Engineer: What surface of the target does the binder cover?

Analyst: A largely helical face of a chemotaxis phosphatase CheX-like domain-containing protein, where leucine and isoleucine side chains lie among polar residues.

Engineer: The target sequence is: MTDKAVLPNAQHVNRIVVGLFGDEAIARANPKPVEFGPNTVVVKYADDNSQVQRLVVCDVAFANNAGAALTMISPGVVADAIKANDVPDNILDNFREVMNIFVNIFQDTGHGHLVLGGIDLPTKEKDESTAKALAEPVGRADFEVVVPRYGTGRITLLAC

The starting binder, with 63 residues and two helices, is: SAFEETVKEFMKLLRSLTRIPNKVKKGEGRKLWNEIFMEVVKEMRKVMEEHQKEEEEEEEEEQ

Modelled complex:
């Protein structure tokens, strides 16, 4: 058994997405990886030694949809933010709380307790370890996530 | 408004759960923490959906 091979499947991801966003929310596997574009948000999860072990890499659509859903921020505000390639501060604060629980998809992956270590917006220059993990992950699983009322975004789970 | 204050209180509760020390959120404590956090999220969603429904009803009456 290796840590590298243990990533959640679509059923596991769907369960947490339904819990967060309601029964109509959907997570489904995407069998073909897509390139990370200029609209990429990187969520970092670190162990007790502050070493990043898992990433959730998503587009600005998912970040805005998920954050807005937490407090029902207007879909119009979300649409404008996505068009601007931005995650406004109020939505980002909400998204951070979503991602504090979203780490649970990595339970039982062999790294013990993981905590949210940071969120890199599209404009942030990636540090060396993050850039390496994005380029050379030891495991990868891609999903589309439909957040009711808001729309479809993308997430990619990476093992480092 | 009462709605805005309710949302503010829910977010304060979520943030207080996040601030619980990591050593408490391990093993069985992690499972309990997860359950409580998700229950708060579910209650927030109920309140949000009820508020949205009330706004829609008020708009219909103004016509």
């Amino acid at each position: 058994m290796t840590d590298k091979a243990v990533l959640p499947n679509a059923q596991h991801v769907n369960r947490i997405v339904v819990g967060l966003f309601g029964d109509e929310a959907i997570a489904r596997a995407n069998p073909k990886p897509v390139e990370f574009g200029p609209n990429t948000v990187v969520v970092k999860y670190a162990d007790d030694n502050s070493q990043v072990q898992r990433l959730v890499v998503c587009d600005v659509a998912f970040a805005n949809n998920a954050g807005a859903a937490l407090t029902m921020i207007s879909p119009g505000v979300v649409a404008d933010a996505i068009k601007a390639n931005d995650v406004p501060d109020n939505i980002l604060d909400n998204f951070r709380e979503v991602m504090n629980i979203f780490v649970n998809i990595f339970q039982d992956t062999g790294h013990g307790h993981l905590v949210l270590g940071g969120i890199d917006l599209p404009t942030k220059e990636k540090d060396e370890s993050t850039a390496k993990a994005l380029a050379e992950p030891v495991g990868r699983a891609d999903f589309e996530v439909v957040v009711p009322r808001y729309g479809t975004g993308r997430i990619t789970l990476l093992a480092c | 408004s009462a709605f805005e204050e309710t949302v503010k209180e829910f977010m304060k509760l979520l943030r207080s759960l996040t601030r619980i020390p990591n050593k408490v959120k391990k093993g069985e404590g992690r499972k309990l923490w997860n359950e409580i956090f998700m229950e708060v999220v579910k209650e927030m969603r109920k309140v949000m959906e009820e508020h949205q429904k009330e706004e829609e009803e008020e708009e219909e009456e103004e016509q």

Analyst: Every structure and effect discussed here comes from computational prediction, not measurement.

Engineer: The first trial is Lys25→Gln + Phe37→Tyr + Gln52→Leu. In the binder's loop, Lys25 grazes target His113; on helix 2, Phe37 meets target Ile101, and Gln52 touches Met72 and hydrogen-bonds to Arg149. Is binding predicted to drop?

Analyst: Yes, it is. Tyr37 keeps its contact, but Leu52 cannot hydrogen-bond to target Arg149, and binder Lys26 loses a salt bridge to target Asp48. Both losses may contribute.

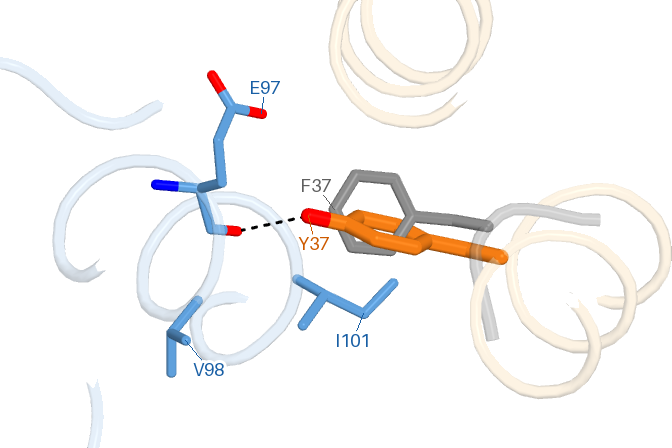
Phe37→Tyr, old side chain gray and new orange, with target Glu97, Val98 and Ile101 in blue. Each close-up shows one of several predicted models, with close polar atoms joined by dashes; a bond that most other predictions lack is treated as absent in the text.

Engineer: Next is Thr18→Arg + Asn34→Gln + Arg45→Thr + Gln52→Asp. The originals hydrogen-bond, respectively, to target Glu97, Asn104, the Gly19 and Leu20 backbone, and Arg149. Does predicted binding go down?

Analyst: Yes, sharply. No reliable binding arrangement emerges, perhaps because four polar anchors change at once.

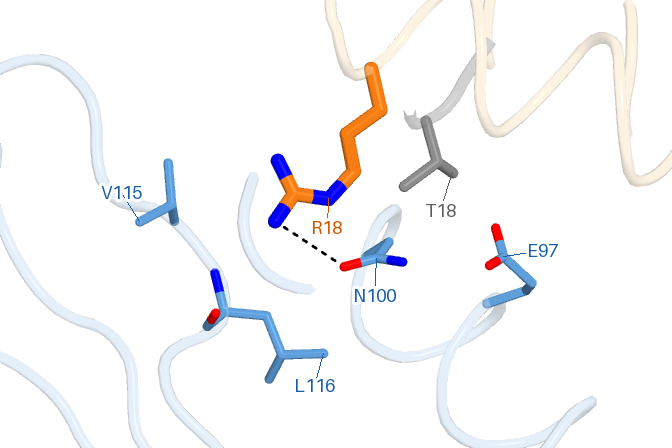
Thr18→Arg with target Glu97, Asn100 and Val115.

Engineer: Phe10, on helix 1, has no steady contact, Met38 lies against target Gly19, Leu20 and Ile101, and Gln52 bonds to target Arg149. Does Phe10→Tyr + Met38→Phe + Gln52→Glu help or hurt?

Analyst: It helps predicted binding, making this the incumbent, the design that mutations now build on. Tyr10's hydroxyl bonds to the target's Leu70 backbone, Phe38 additionally reaches target Ile16, and Glu52 forms a salt bridge with Arg149. Any of these could explain the gain.

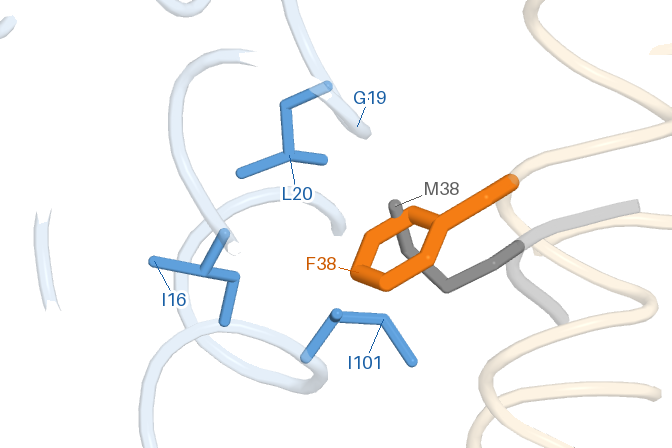
Met38→Phe with target Ile16, Gly19, Leu20 and Ile101.

Engineer: Binder Arg15 rests on target Glu97, and Glu49 on target Met72. How does Arg15→Tyr + Glu49→Arg compare with the incumbent?

Analyst: Its predicted affinity falls far short, with no dependable placement. Removing a positive charge beside Glu97 may matter, as may reversing the charge at position 49.

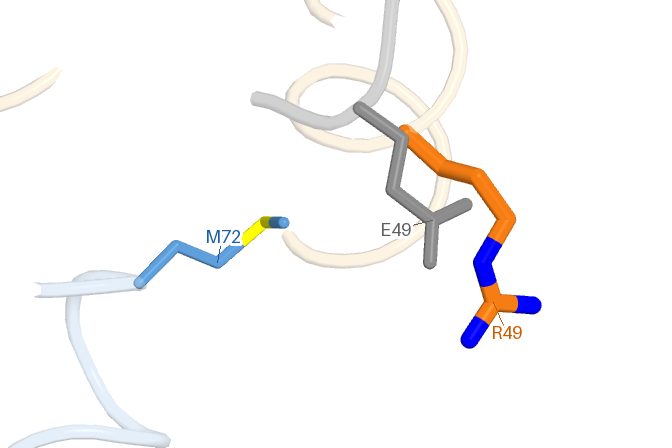
Glu49→Arg with target Met72.

Engineer: Take Tyr10→Val + Arg15→His + Thr18→Asn + Asn22→Ser, all on helix 1. Tyr10 holds target Leu70, Arg15 and Thr18 meet target Glu97, and Asn22 touches target His113 and Val115. Estimate the effect on binding.

Analyst: The prediction is severe impairment, with no convincing complex. Valine cannot make tyrosine's hydrogen bond, though that is only one possible cause.

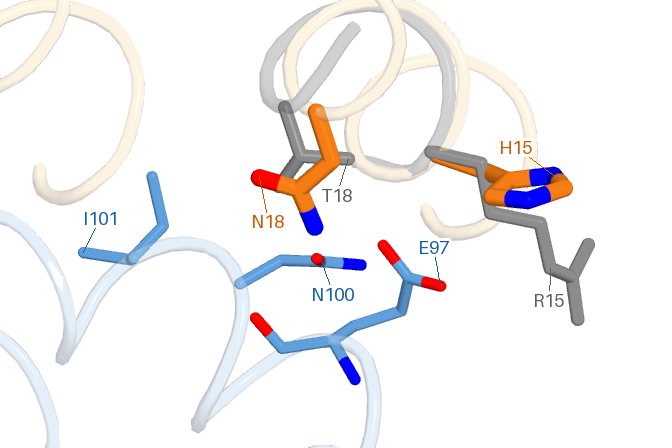
Thr18→Asn and Arg15→His, overlaid on the earlier pose, with target Glu97, Asn100 and Ile101.

Engineer: Assume Met11→Tyr + Leu14→Thr + Glu49→Arg. Met11 and Leu14 both press against target Leu70, and Glu49 against target Met72. Is binding predicted to drop?

Analyst: Yes, steeply, and the binder's position becomes uncertain. A bulky ring and a small polar residue may spoil the hydrophobic fit around Leu70, but Glu49→Arg is again a suspect.

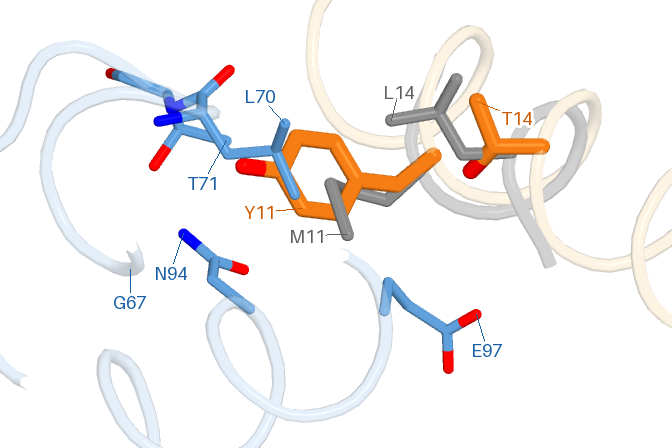
Met11→Tyr and Leu14→Thr, overlaid on the earlier pose, with target Leu70, Thr71 and Asn94.

Engineer: Binder Pro21 and Val24 only brush target His113, while Lys31 and Glu58 lack steady partners. If I introduce Pro21→Phe + Val24→Ser + Lys31→Asn + Glu58→Lys, does binding go down?

Analyst: No, it is predicted to rise greatly, and all four join the incumbent. Phe21 covers target Ile101, Val103 and Asn104, while Asn31 hydrogen-bonds to target Asn104 and Gln107. Binder Arg30 switches from Asn104 to target His113 and the Leu114 backbone. Ser24 and Lys58 add no contacts, so the ring and amide probably matter most.

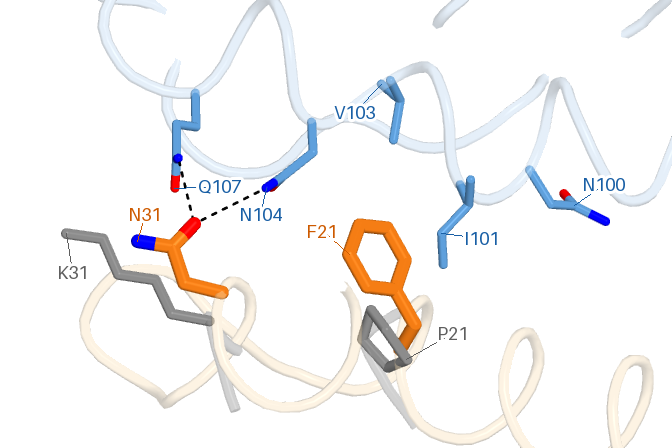
Pro21→Phe and Lys31→Asn with target Ile101, Val103, Asn104 and Gln107.

Engineer: Phe21→Tyr + Met48→Phe changes that same ring and a methionine lying on target Thr71 and Met72. Does it help or hurt?

Analyst: It hurts predicted binding. Phe48 keeps both contacts. Tyr21 leaves target Val103 and hydrogen-bonds to Asn104, which loses its bond to binder Asn31. The hydroxyl may compete for that partner.

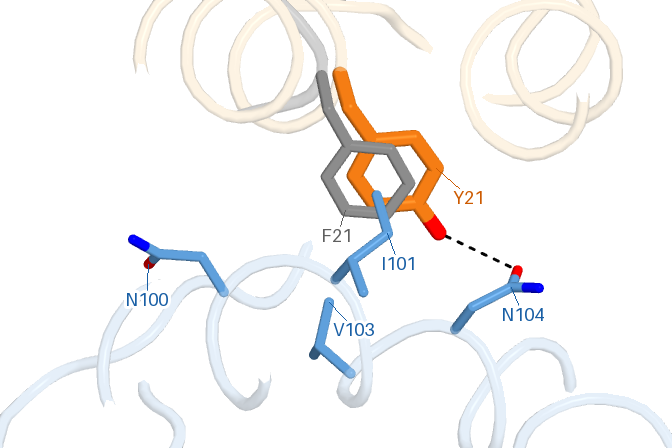
Phe21→Tyr with target Ile101, Val103 and Asn104.

Engineer: Leu14 contacts target Leu70, Ser24 skims target His113, and Phe37 spans target Leu20 and Ile101. How does Leu14→His + Ser24→His + Phe37→Trp compare with the incumbent?

Analyst: Its computed affinity is much lower, with no trustworthy pose. Histidine may be too polar beside Leu70, or tryptophan too large for its space.

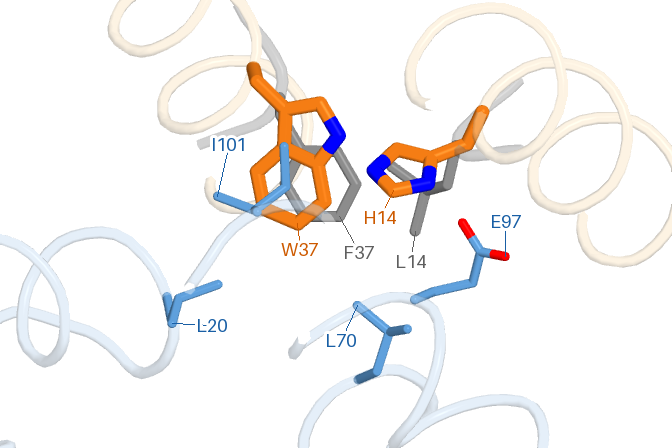
Phe37→Trp and Leu14→His with target Leu20, Leu70 and Ile101.

Engineer: Consider Arg30→Tyr + Asn34→Trp + Phe37→Arg. These helix 2 positions meet, in order, target His113 and Leu114, Asn104, and Leu20 and Ile101. Is binding likely to improve, weaken or hold?

Analyst: It is expected to weaken greatly. Trp34 adds contacts, but Tyr30 lacks arginine's hydrogen bonds, Arg37 brings charge against hydrophobic target Ile101, and binder Phe21 loses target Ile101 and Asn104. The new packing seems to displace better interactions.

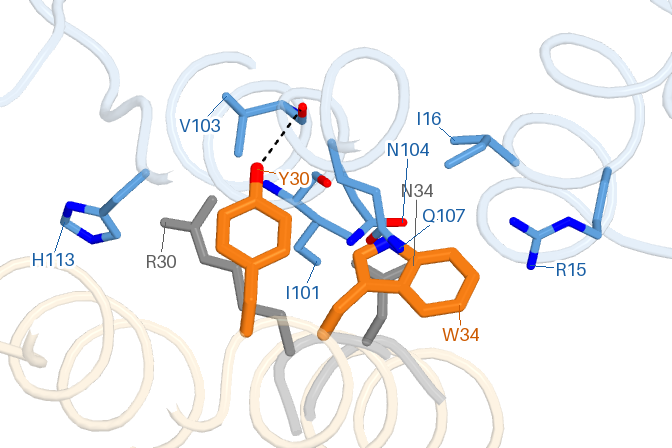
Arg30→Tyr and Asn34→Trp with target Ile16, Ile101, Asn104 and His113.

Engineer: Val7 lightly touches target Thr71, and Phe38 sits on target Ile16, Gly19 and Leu20. With Val7→His + Phe38→Tyr, is binding predicted to drop?

Analyst: Yes. His7 remains marginal, Tyr38 loses Ile16, and binder Arg30 loses its bond to target His113. A hydroxyl probably suits the nonpolar patch poorly.

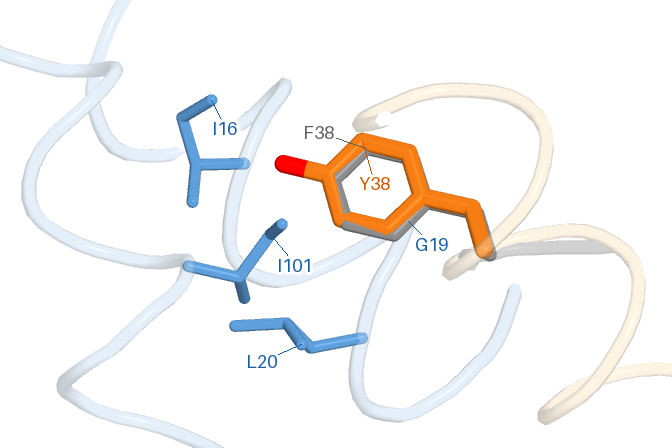
Phe38→Tyr with target Ile16, Gly19, Leu20 and Ile101.

Engineer: Phe38 fills that patch, Met48 and Glu49 touch target Met72, and Glu52 pairs with target Arg149. If I introduce Phe38→Arg + Met48→Gln + Glu49→Tyr + Glu52→Tyr, does binding go down?

Analyst: Yes, predicted binding plunges, leaving no clear arrangement. Putting charge in a hydrophobic patch and removing a salt bridge are both plausible costs.

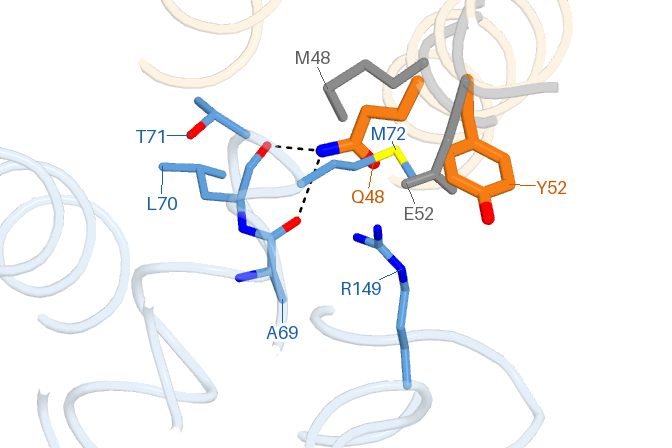
Met48→Gln and Glu52→Tyr with target Thr71, Met72 and Arg149.

Engineer: Binder Arg15 leans on target Glu97, Lys25 grazes target Asp48 and His113, and Phe37 covers target Leu20 and Ile101. Does Arg15→Leu + Lys25→Asp + Phe37→Met help or hurt?

Analyst: It hurts predicted binding badly. The pose is too uncertain to show why, although two positive charges disappear near acidic target residues.

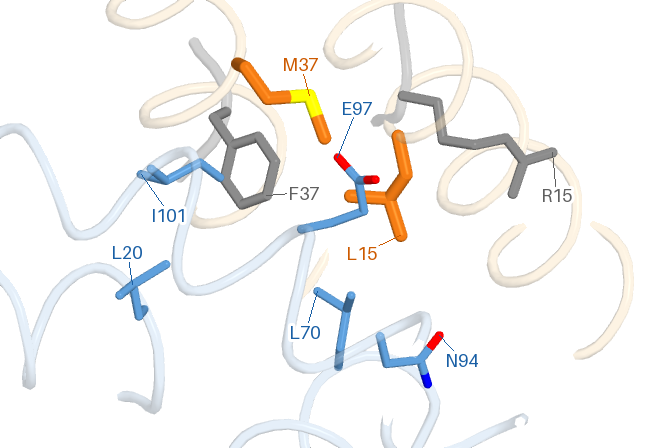
Arg15→Leu and Phe37→Met with target Leu20, Glu97 and Ile101.

Engineer: Tyr10→Val + Arg30→Asn + Glu52→Phe replaces the polar partners of target Leu70, His113, Leu114 and Arg149. How does it compare with the incumbent?

Analyst: Its modelled affinity is far weaker. Val10 and Phe52 make no lasting contact, and Asn30 only just reaches target Asn104. Binder Leu14 and Phe21 also lose packing, suggesting that the polar anchors help seat the hydrophobic residues.

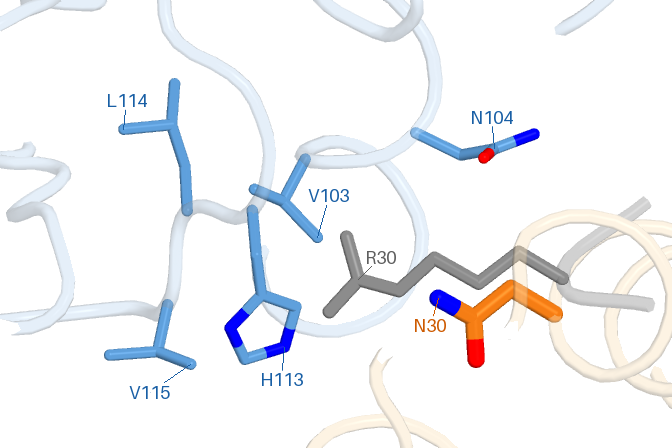
Arg30→Asn with target Asn104, His113 and Leu114.

Engineer: Tyr10 bonds to target Leu70, Asn31 to target Asn104 and Gln107, and binder Phe21 and Phe37 share target Ile101. Estimate the effect of Tyr10→Leu + Phe21→His + Asn31→Ser + Phe37→Ile.

Analyst: Binding is expected to suffer heavily. Leu10 and Ser31 lose steady contact, His21 keeps only Asn104, and Ile37 only Ile101. These smaller side chains probably lack the necessary reach.

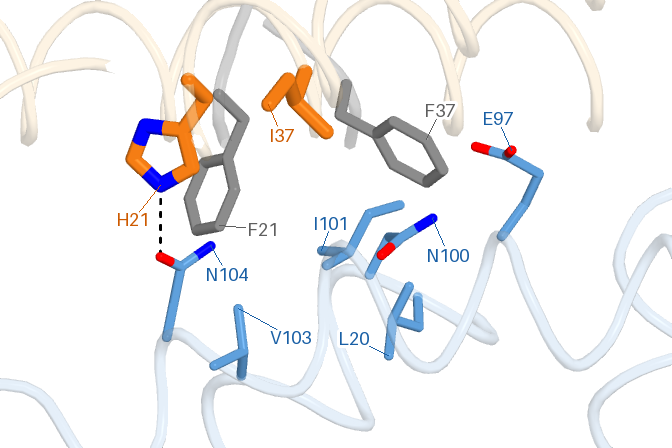
Phe21→His and Phe37→Ile with target Leu20, Ile101, Val103 and Asn104.

Engineer: Assume Thr18→Val + Glu62→Asn. Thr18 hydrogen-bonds to target Glu97 and touches Asn100, while Glu62, near the binder's end, has no steady partner. Is binding predicted to drop?

Analyst: No, it is predicted to rise, and both mutations stay. Val18 gives up the hydrogen bond but nestles against target Asn100 and Ile101. Asn62 remains unengaged, so swapping threonine's hydroxyl for a methyl is the likelier cause.

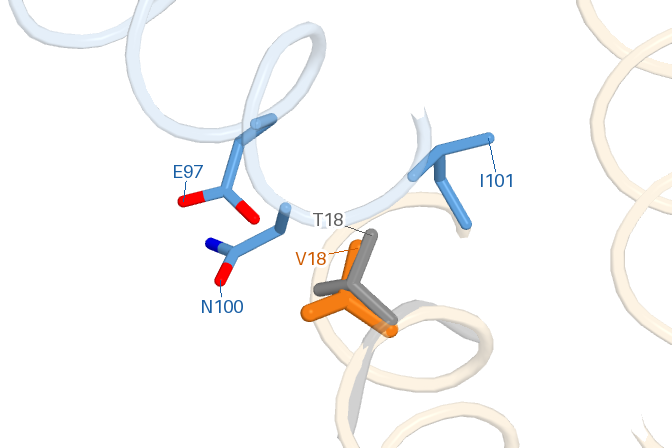
Thr18→Val with target Glu97, Asn100 and Ile101.

Engineer: Which design is best overall?

Analyst: This incumbent, predicted to bind far better than the start, with a confidently modelled interface: SAFEETVKEYMKLLRSLVRIFNKSKKGEGRNLWNEIFFEVVKEMRKVMEEHEKEEEEKEEENQ

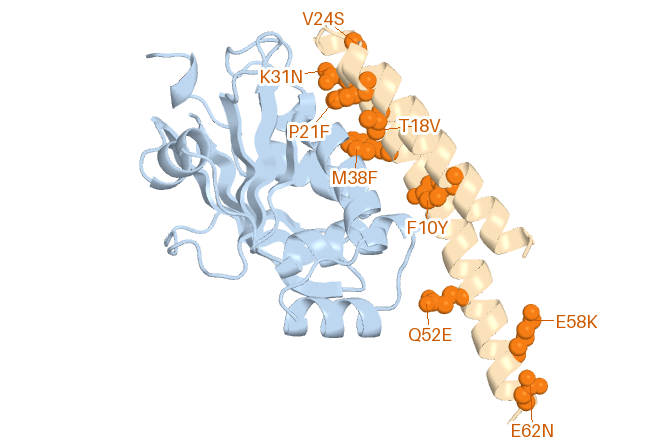
The final complex, target pale blue and binder pale orange, with side chains that differ from the start as orange spheres.

Engineer: What does this target want from a binder?

Analyst: The predictions favor a hydrophobic center: binder Val18, Phe21, Phe37 and Phe38 around target Ile101, and binder Met11 and Leu14 on target Leu70. Around it they favor polar partners: Tyr10 for the target's Leu70 backbone, Arg30 for its His113 and Leu114, Asn31 for its Asn104 and Gln107, Arg45 for its Leu20 backbone, and Glu52 for its Arg149.

They disfavor hydroxyls on the binder's rings at 21 and 38, charge in the center, replacing Phe37, and removing positive charges near target Glu97 and Asp48. Because every trial combines mutations, each single-position preference remains an inference.